# Mutations at the interface between a minibinder and a glutathione peroxidase

The target is a glutathione peroxidase from the Oligohymenophorea, a group of ciliates. The site is formed mostly by loops, including those near the start of the chain, and the binder is a helical protein of 67 residues. All structures and effects on binding described here are computational predictions, not measurements.

Target sequence: MGCLFFKSAVDNLQPPKKSFFEFQLKDIDGVDTSLSKFKGKKVIICVNVACSCGLTSGNYSELVALYKKYSAQGLEILGFPCNQFMNQESKPEPEIKEFVIQKYGVSFPLFQKIEVNGPNTHELYQFLRLNSNNLRVSETSARQVPWNFGKFLLDSQGNVVAFFQPTQKPNEMIAQIEKLLSQ

Starting binder sequence: SVEEEIERLLAIVAAESPAGAEQLRAFIAQYRRERPDMSDEDVVEWAAMSSAYWLIGQRELRREARQ

The predicted pose of the binder on its target:
Amino acid sequence: MGCLFFKSAVDNLQPPKKSFFEFQLKDIDGVDTSLSKFKGKKVIICVNVACSCGLTSGNYSELVALYKKYSAQGLEILGFPCNQFMNQESKPEPEIKEFVIQKYGVSFPLFQKIEVNGPNTHELYQFLRLNSNNLRVSETSARQVPWNFGKFLLDSQGNVVAFFQPTQKPNEMIAQIEKLLSQ
Amino acid sequence: SVEEEIERLLAIVAAESPAGAEQLRAFIAQYRRERPDMSDEDVVEWAAMSSAYWLIGQRELRREARQ
Repeated sequence: MGCLFFKSAVDNLQPPKKSFFEFQLKDIDGVDTSLSKFKGKKVIICVNVACSCGLTSGNYSELVALYKKYSAQGLEILGFPCNQFMNQESKPEPEIKEFVIQKYGVSFPLFQKIEVNGPNTHELYQFLRLNSNNLRVSETSARQVPWNFGKFLLDSQGNVVAFFQPTQKPNEMIAQIEKLLSQ
Repeated sequence: SVEEEIERLLAIVAAESPAGAEQLRAFIAQYRRERPDMSDEDVVEWAAMSSAYWLIGQRELRREARQ
């Protein structure tokens, strides 16, 4: 696929006064979870996911394979179900969890559904978008995540170091994953 | 016009899936209601982006079905 240049809409955001590891949100089982539990990881991927997207199978299959290969070396993957792209994640969280475990063998953490764009953007995604060189427009504004399976790559300090487009397959992250794992 | 450009995009999608085109039409209409501040030019670009992602996903599904 050649590189098509699109610009997603800009949202006005409130920059969170938190580092990445200070955010709290519910996991997919409804359990309050502090991201501080992921301190010590060398590489963290945050990805907004959906079960009913044409990109679902390829993305989940490759993410599961990356997790299997690199998780013991310090890779973490955090999946955030999001229904904002053509209603493609409409089922309740228990059904989402069951589906991705059964079909793809997902073992990395999943969270409860959140919004990643618009006026009700979860504060974690305000942080991710505002701290991504690809999406940041100003201190208080950022471009929207363009579709399902946008991928944020973070270093061990919780800094956003790259954003991979929905159409960039997870395996395209390998070179940067390995670089961060060796640091 | 913005309507003509959107209908052109939807016709391309409908050639692959009439149901997909109707879903995308509803999605575009909802997005325009949520973002009345967007220029016609920006709406068309966003609709083109959304159509492209949807079509790429359909291509992936068809490839997988042939395996």

Each trial makes one mutation in the template, the best binder so far, and is compared with it.

## The target-facing side of helix 3

In trial 1, Y53F leaves predicted affinity essentially unchanged. The binder's Tyr53 lies against the target's Pro146, Trp147, Pro166 and Thr167 and hydrogen-bonds to Gln165. Phenylalanine loses the bond but keeps all the packing, which suggests that the ring matters more than the hydroxyl. The template keeps tyrosine.

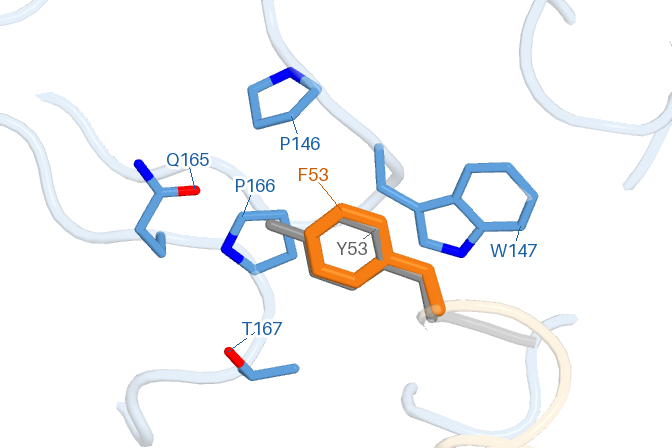
Y53F beside target Pro146, Trp147, Gln165, Pro166 and Thr167, with the old side chain gray, the new one orange and target residues blue. Only one of the repeated predictions is pictured each time, with dashes for its possible hydrogen bonds; the description keeps to bonds found in a majority of the models.

Trial 2, E64Q, has no appreciable effect on predicted affinity and is not retained. Glutamate and glutamine both only graze the target's Ser57 and Gly58. The binder's Arg63 is no longer close to the like-charged target Lys169, without evident benefit.

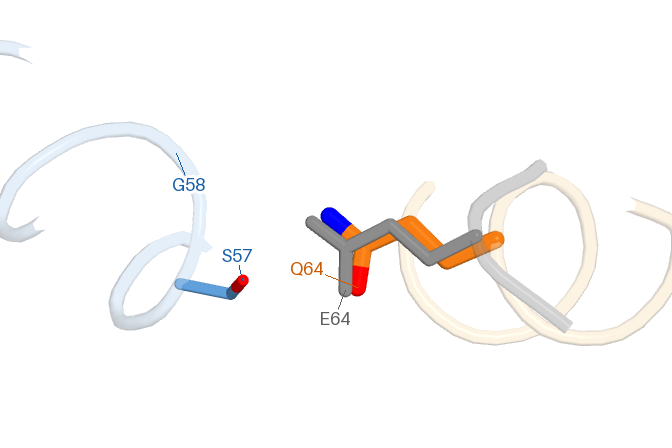
E64Q with target Ser57 and Gly58.

With M49F in trial 3, predicted affinity falls sharply. Phenylalanine meets the same target residues as methionine (Phe6, Ser8 and Pro146), but the binder's Glu45 loses its contact with Phe6 and its hydrogen bond to the Lys7 backbone. A rigid ring may displace a target segment that flexible methionine accommodates.

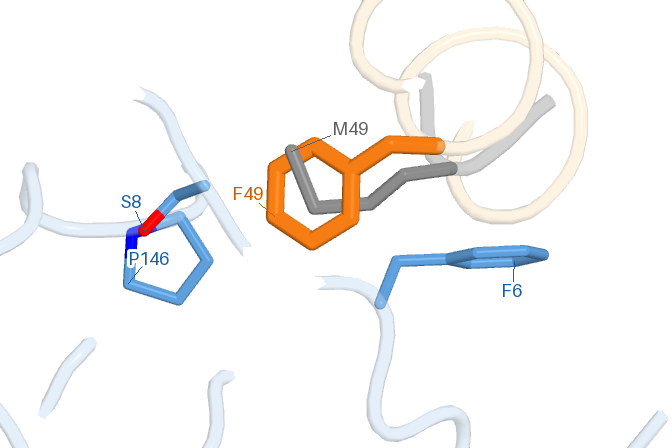
M49F among target Phe6, Ser8 and Pro146.

## Helix 2 and the adjoining loop

Predicted affinity falls with R35D in trial 4. From the binder's loop, Arg35 forms a salt bridge with target Asp11 and a hydrogen bond to the Val10 backbone. Aspartate makes no lasting contact, probably because it is shorter and carries the same charge as Asp11.

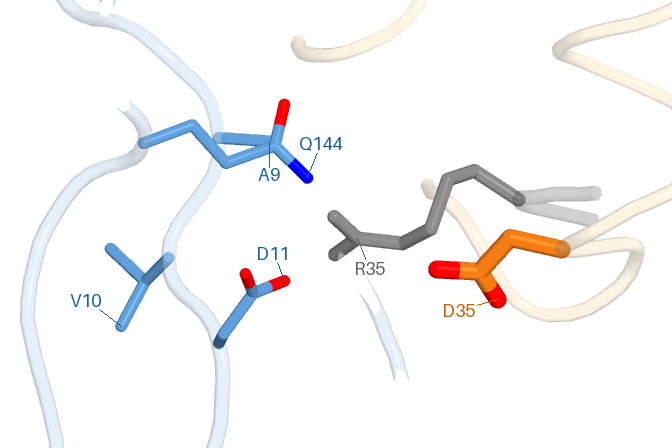
R35D with target Ala9, Val10, Asp11 and Gln144.

Trial 5 introduces Q23R, and predicted affinity rises. Glutamine only brushes the target's Met86, whereas the longer arginine rests against it. Elsewhere, the binder's Asp42 gains contact with target Ala9, Arg35 loses its bond to Val10, and Arg63 is no longer near Lys169. The gain may therefore extend beyond the local packing. This variant becomes the template.

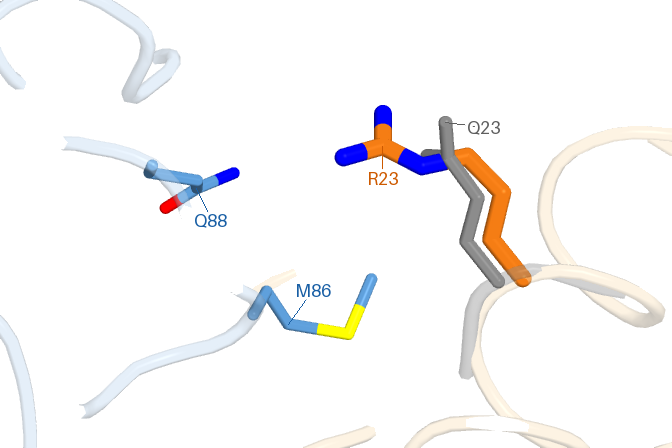
Q23R near target Met86 and Gln88.

In trial 6, F27Y raises predicted affinity and joins Q23R in the template. Tyrosine preserves the ring's contacts with target Phe85, Met86 and Trp147 and gives up one with Gln84. The binder's Trp46 now reaches target Gln144, while Arg63 returns to the vicinity of Lys169. The hydroxyl forms no hydrogen bond to the target, so its benefit may be indirect, through how the binder is seated.

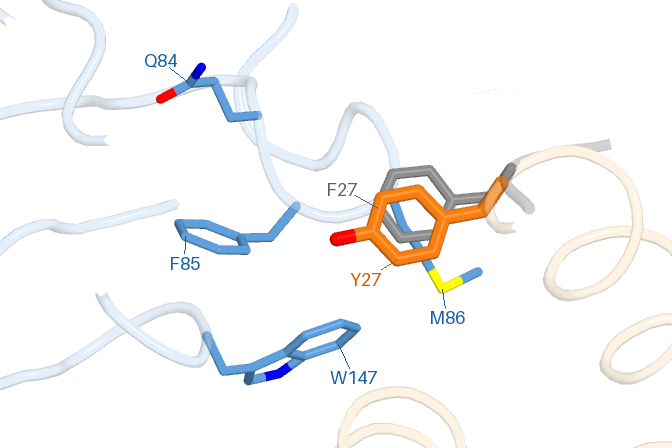
F27Y with target Gln84, Phe85, Met86 and Trp147.

## Helix 3 and loop position 35

S51T, in trial 7, causes a steep fall in predicted affinity, and the complex cannot be modelled with confidence. The binder's Ser51 has no consistent target contact, so the interface offers no explanation. Threonine's branched side chain may disturb helix 3 or its packing within the binder.

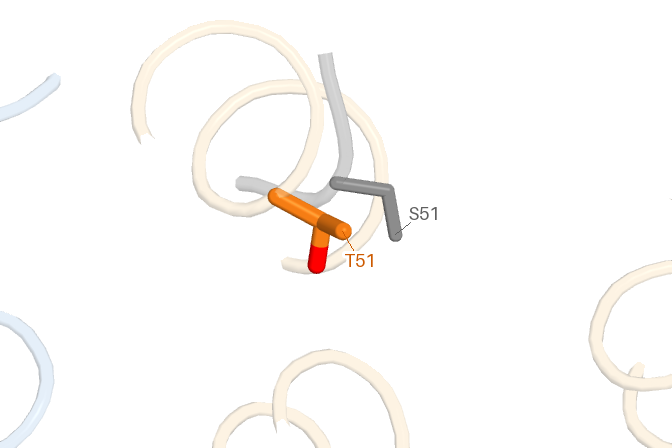
S51T overlaid on the template's pose, with no target residue near enough to be drawn.

Predicted affinity also drops heavily with R35Y in trial 8, which yields no reliable binding arrangement. Neutral tyrosine cannot reproduce arginine's salt bridge to target Asp11. Together with R35D, this suggests that the position needs a long, positive side chain.

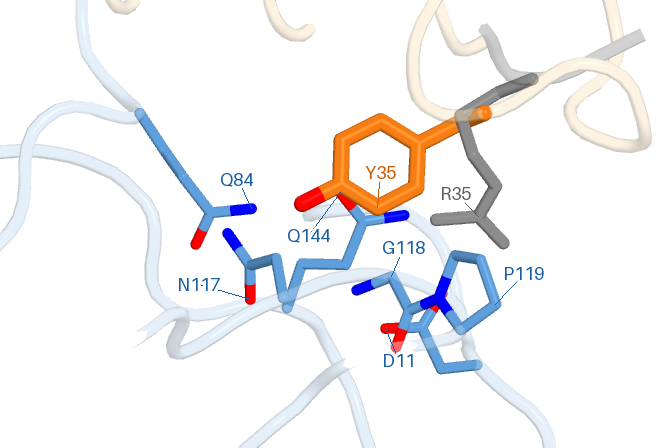
R35Y overlaid on the template's pose, with target Asp11, Gln84, Asn117, Gly118, Pro119 and Gln144.

In trial 9, Y53R lowers predicted affinity by a large margin. Arginine still touches target Pro146 and Trp147 and hydrogen-bonds to the Pro146 backbone, but loses Gln165, Pro166 and Thr167. The binder's Asp42 and Trp46 also lose their contacts, although Arg23 and Arg35 gain bonds to the target backbone. Since phenylalanine is tolerated in the starting design, this proline-rich surface appears to favor an aromatic ring.

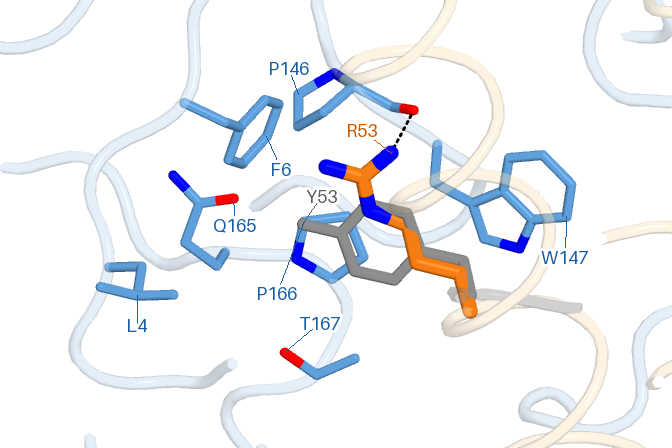
Y53R with target Leu4, Phe6, Pro146, Trp147, Gln165, Pro166 and Thr167.

Trial 10 tests L61K: predicted affinity falls steeply, and the binder's placement becomes uncertain. Leucine sits against the target's Gly54, where a long, charged side chain may be hard to accommodate.

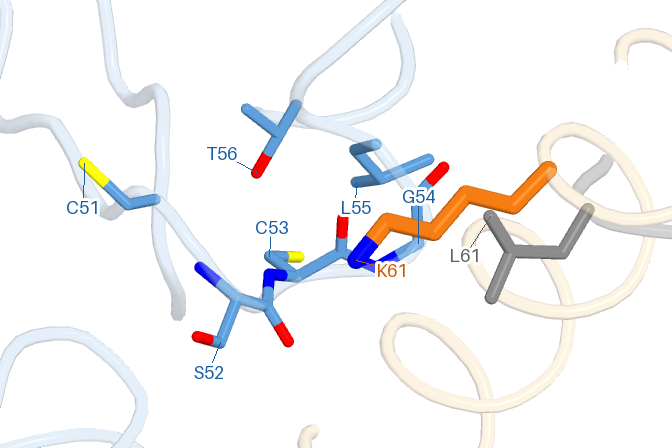
L61K overlaid on the template's pose, beside target Cys51 through Thr56.

## Around the target's Phe85 and Met86

R23K, in trial 11, leaves predicted affinity about level, and arginine stays. Lysine makes only glancing contact with target Met86, as the original glutamine does. Close packing there thus seems dispensable, and the positive charge shared by lysine and arginine may matter more, although the contacts show no charged partner.

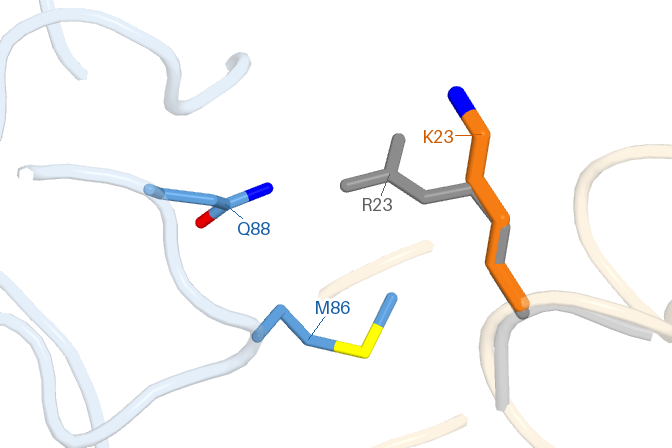
R23K near target Met86 and Gln88.

With S50Y in trial 12, predicted affinity falls markedly. Serine only skims target Trp147, while tyrosine lies against both Trp147 and Phe85. However, the binder's Tyr27 loses those same two partners, and Tyr31 loses its hydrogen bond to target Gln144. Despite a new bond from Arg23 to the Met86 backbone, the added ring seems to cost more than it supplies by crowding out helix 2.

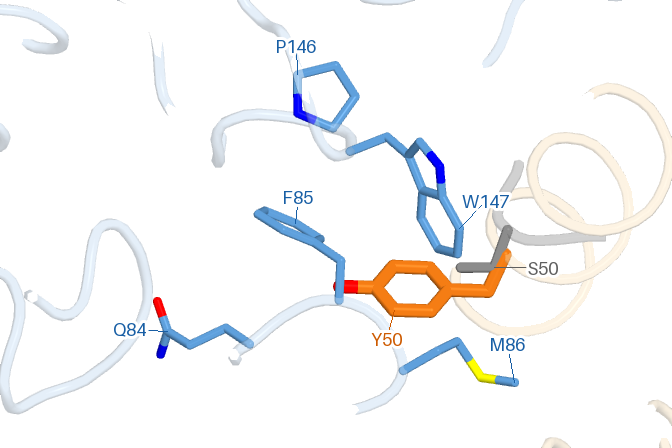
S50Y with target Gln84, Phe85, Met86, Pro146 and Trp147.

## The two ends of helix 3

Trial 13, E45S, lowers predicted affinity. Glutamate hydrogen-bonds to the target's Lys7 backbone, which the shorter serine hardly reaches. The interface also shifts: the binder's Tyr27 loses target Trp147, and Trp46 loses Phe85 and Gln144. New contacts from Arg23, Tyr27 and Arg35 apparently do not compensate.

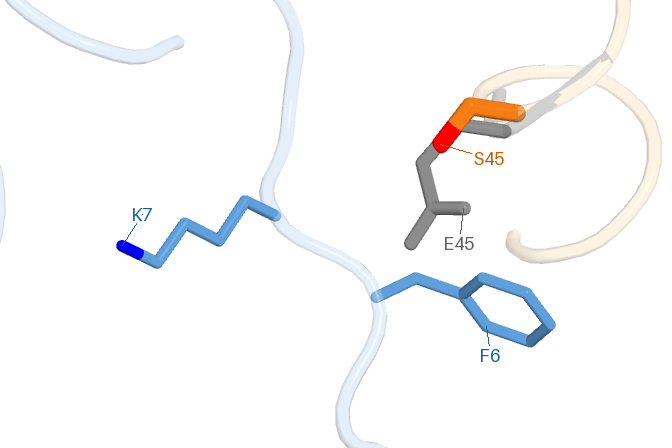
E45S beside target Phe6 and Lys7.

Predicted affinity falls with E64I in trial 14. Glutamate lightly touches target Ser57 and Gly58, and isoleucine only Ser57, a difference too small to explain the result. Farther away, the binder's Asp42 and Trp46 lose contacts while Arg23, Arg35 and Ala48 gain them. A polar side chain may suit this peripheral position better than a branched hydrophobic one.

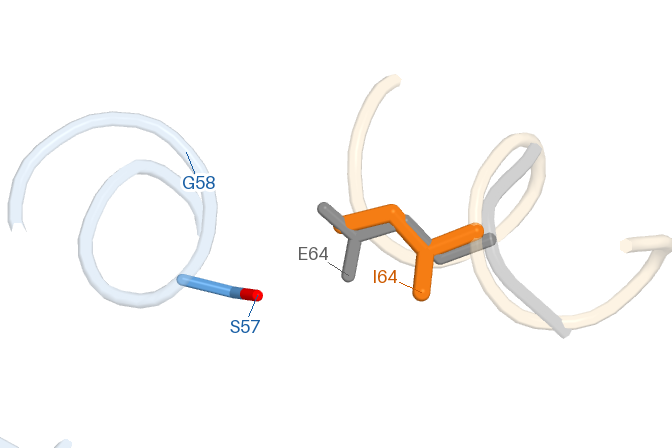
E64I with target Ser57 and Gly58.

Trial 15 applies E64Q to the current template, and predicted affinity again holds steady. The light contacts with target Ser57 and Gly58 persist, and the binder's Arg63 again leaves the vicinity of Lys169. Polarity without charge appears sufficient here, but the template keeps glutamate.

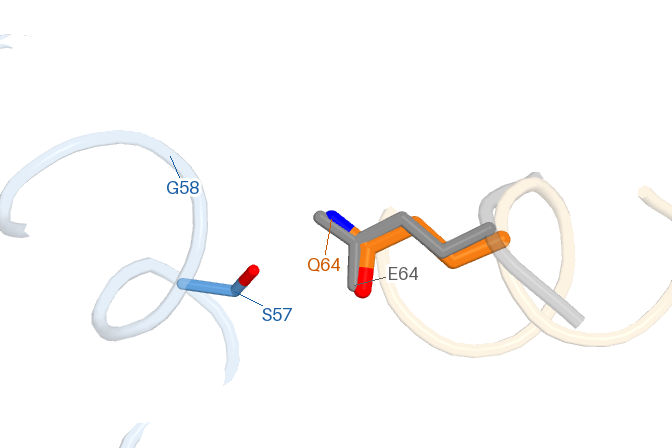
E64Q in the updated template, with target Ser57 and Gly58.

## Contacts near the target's Trp147 and Gly54

In trial 16, Y27W reduces predicted affinity. Tryptophan keeps target Phe85 and Met86 and adds Gln84, but loses Trp147. The binder's Trp46 loses Phe85 and Gln144, and Arg63 moves away from Lys169. The double ring is probably too large to sit as tyrosine does.

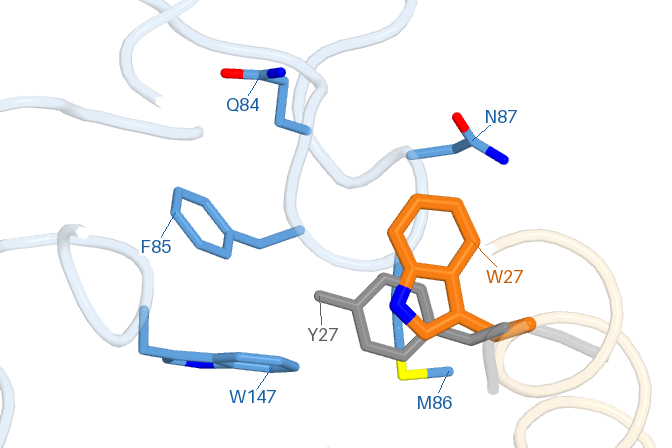
Y27W with target Gln84, Phe85, Met86, Asn87 and Trp147.

L61A, in trial 17, makes little difference to predicted affinity and is not adopted. Alanine scarcely reaches target Gly54, but the binder's Ile56 gains contact with target Leu4, and Glu60 forms a salt bridge with Lys169. These gains may offset the lost packing, or that packing may contribute little. Either way, the cost of L61K more likely comes from introducing lysine than from removing leucine.

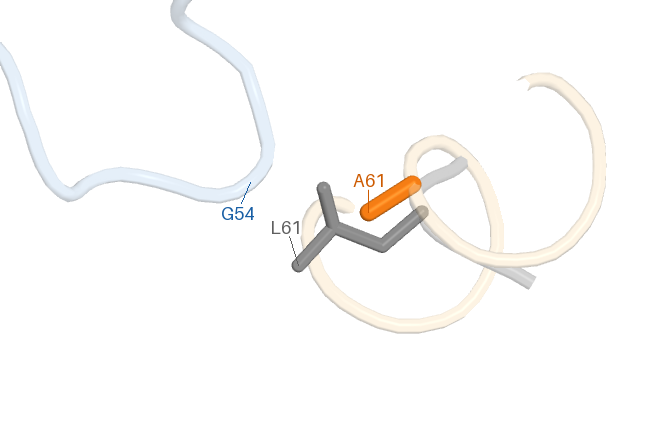
L61A beside target Gly54.

## The resulting interface

The best design is the one from trial 6, carrying Q23R and F27Y. Its predicted affinity is far above that of the starting binder, and its interface is modelled with confidence.

Final binder sequence: SVEEEIERLLAIVAAESPAGAERLRAYIAQYRRERPDMSDEDVVEWAAMSSAYWLIGQRELRREARQ

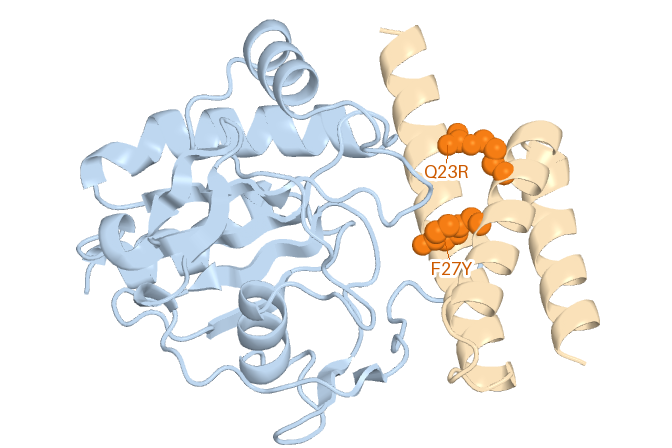
The final complex, with the target pale blue, the binder pale orange and the side chains that differ from the start as orange spheres.

The predictions favor an aromatic core against the target's Phe85, Met86, Pro146, Trp147 and Pro166. Binder position 27 does best with tyrosine, ahead of phenylalanine and tryptophan, and position 53 accepts tyrosine or phenylalanine. Leu24, Trp46 and Trp54 complete this packing, and Tyr31 bonds to target Gln144, though none of these four is mutated directly.

Toward the start of the target chain, the models favor flexible methionine at binder position 49 against Phe6, glutamate at 45 reaching the Lys7 backbone, and arginine at 35 paired with Asp11. At the edges, they favor arginine or lysine at 23, leucine or alanine at 61, and glutamate or glutamine at 64.

The predictions argue against added bulk at binder positions 49, 50 and 51, positive charge at 53 and 61, a hydrophobic replacement at 64, and giving up the polar links at 35 and 45. A new contact appears to be of little use on this target when it displaces those its neighbors already make.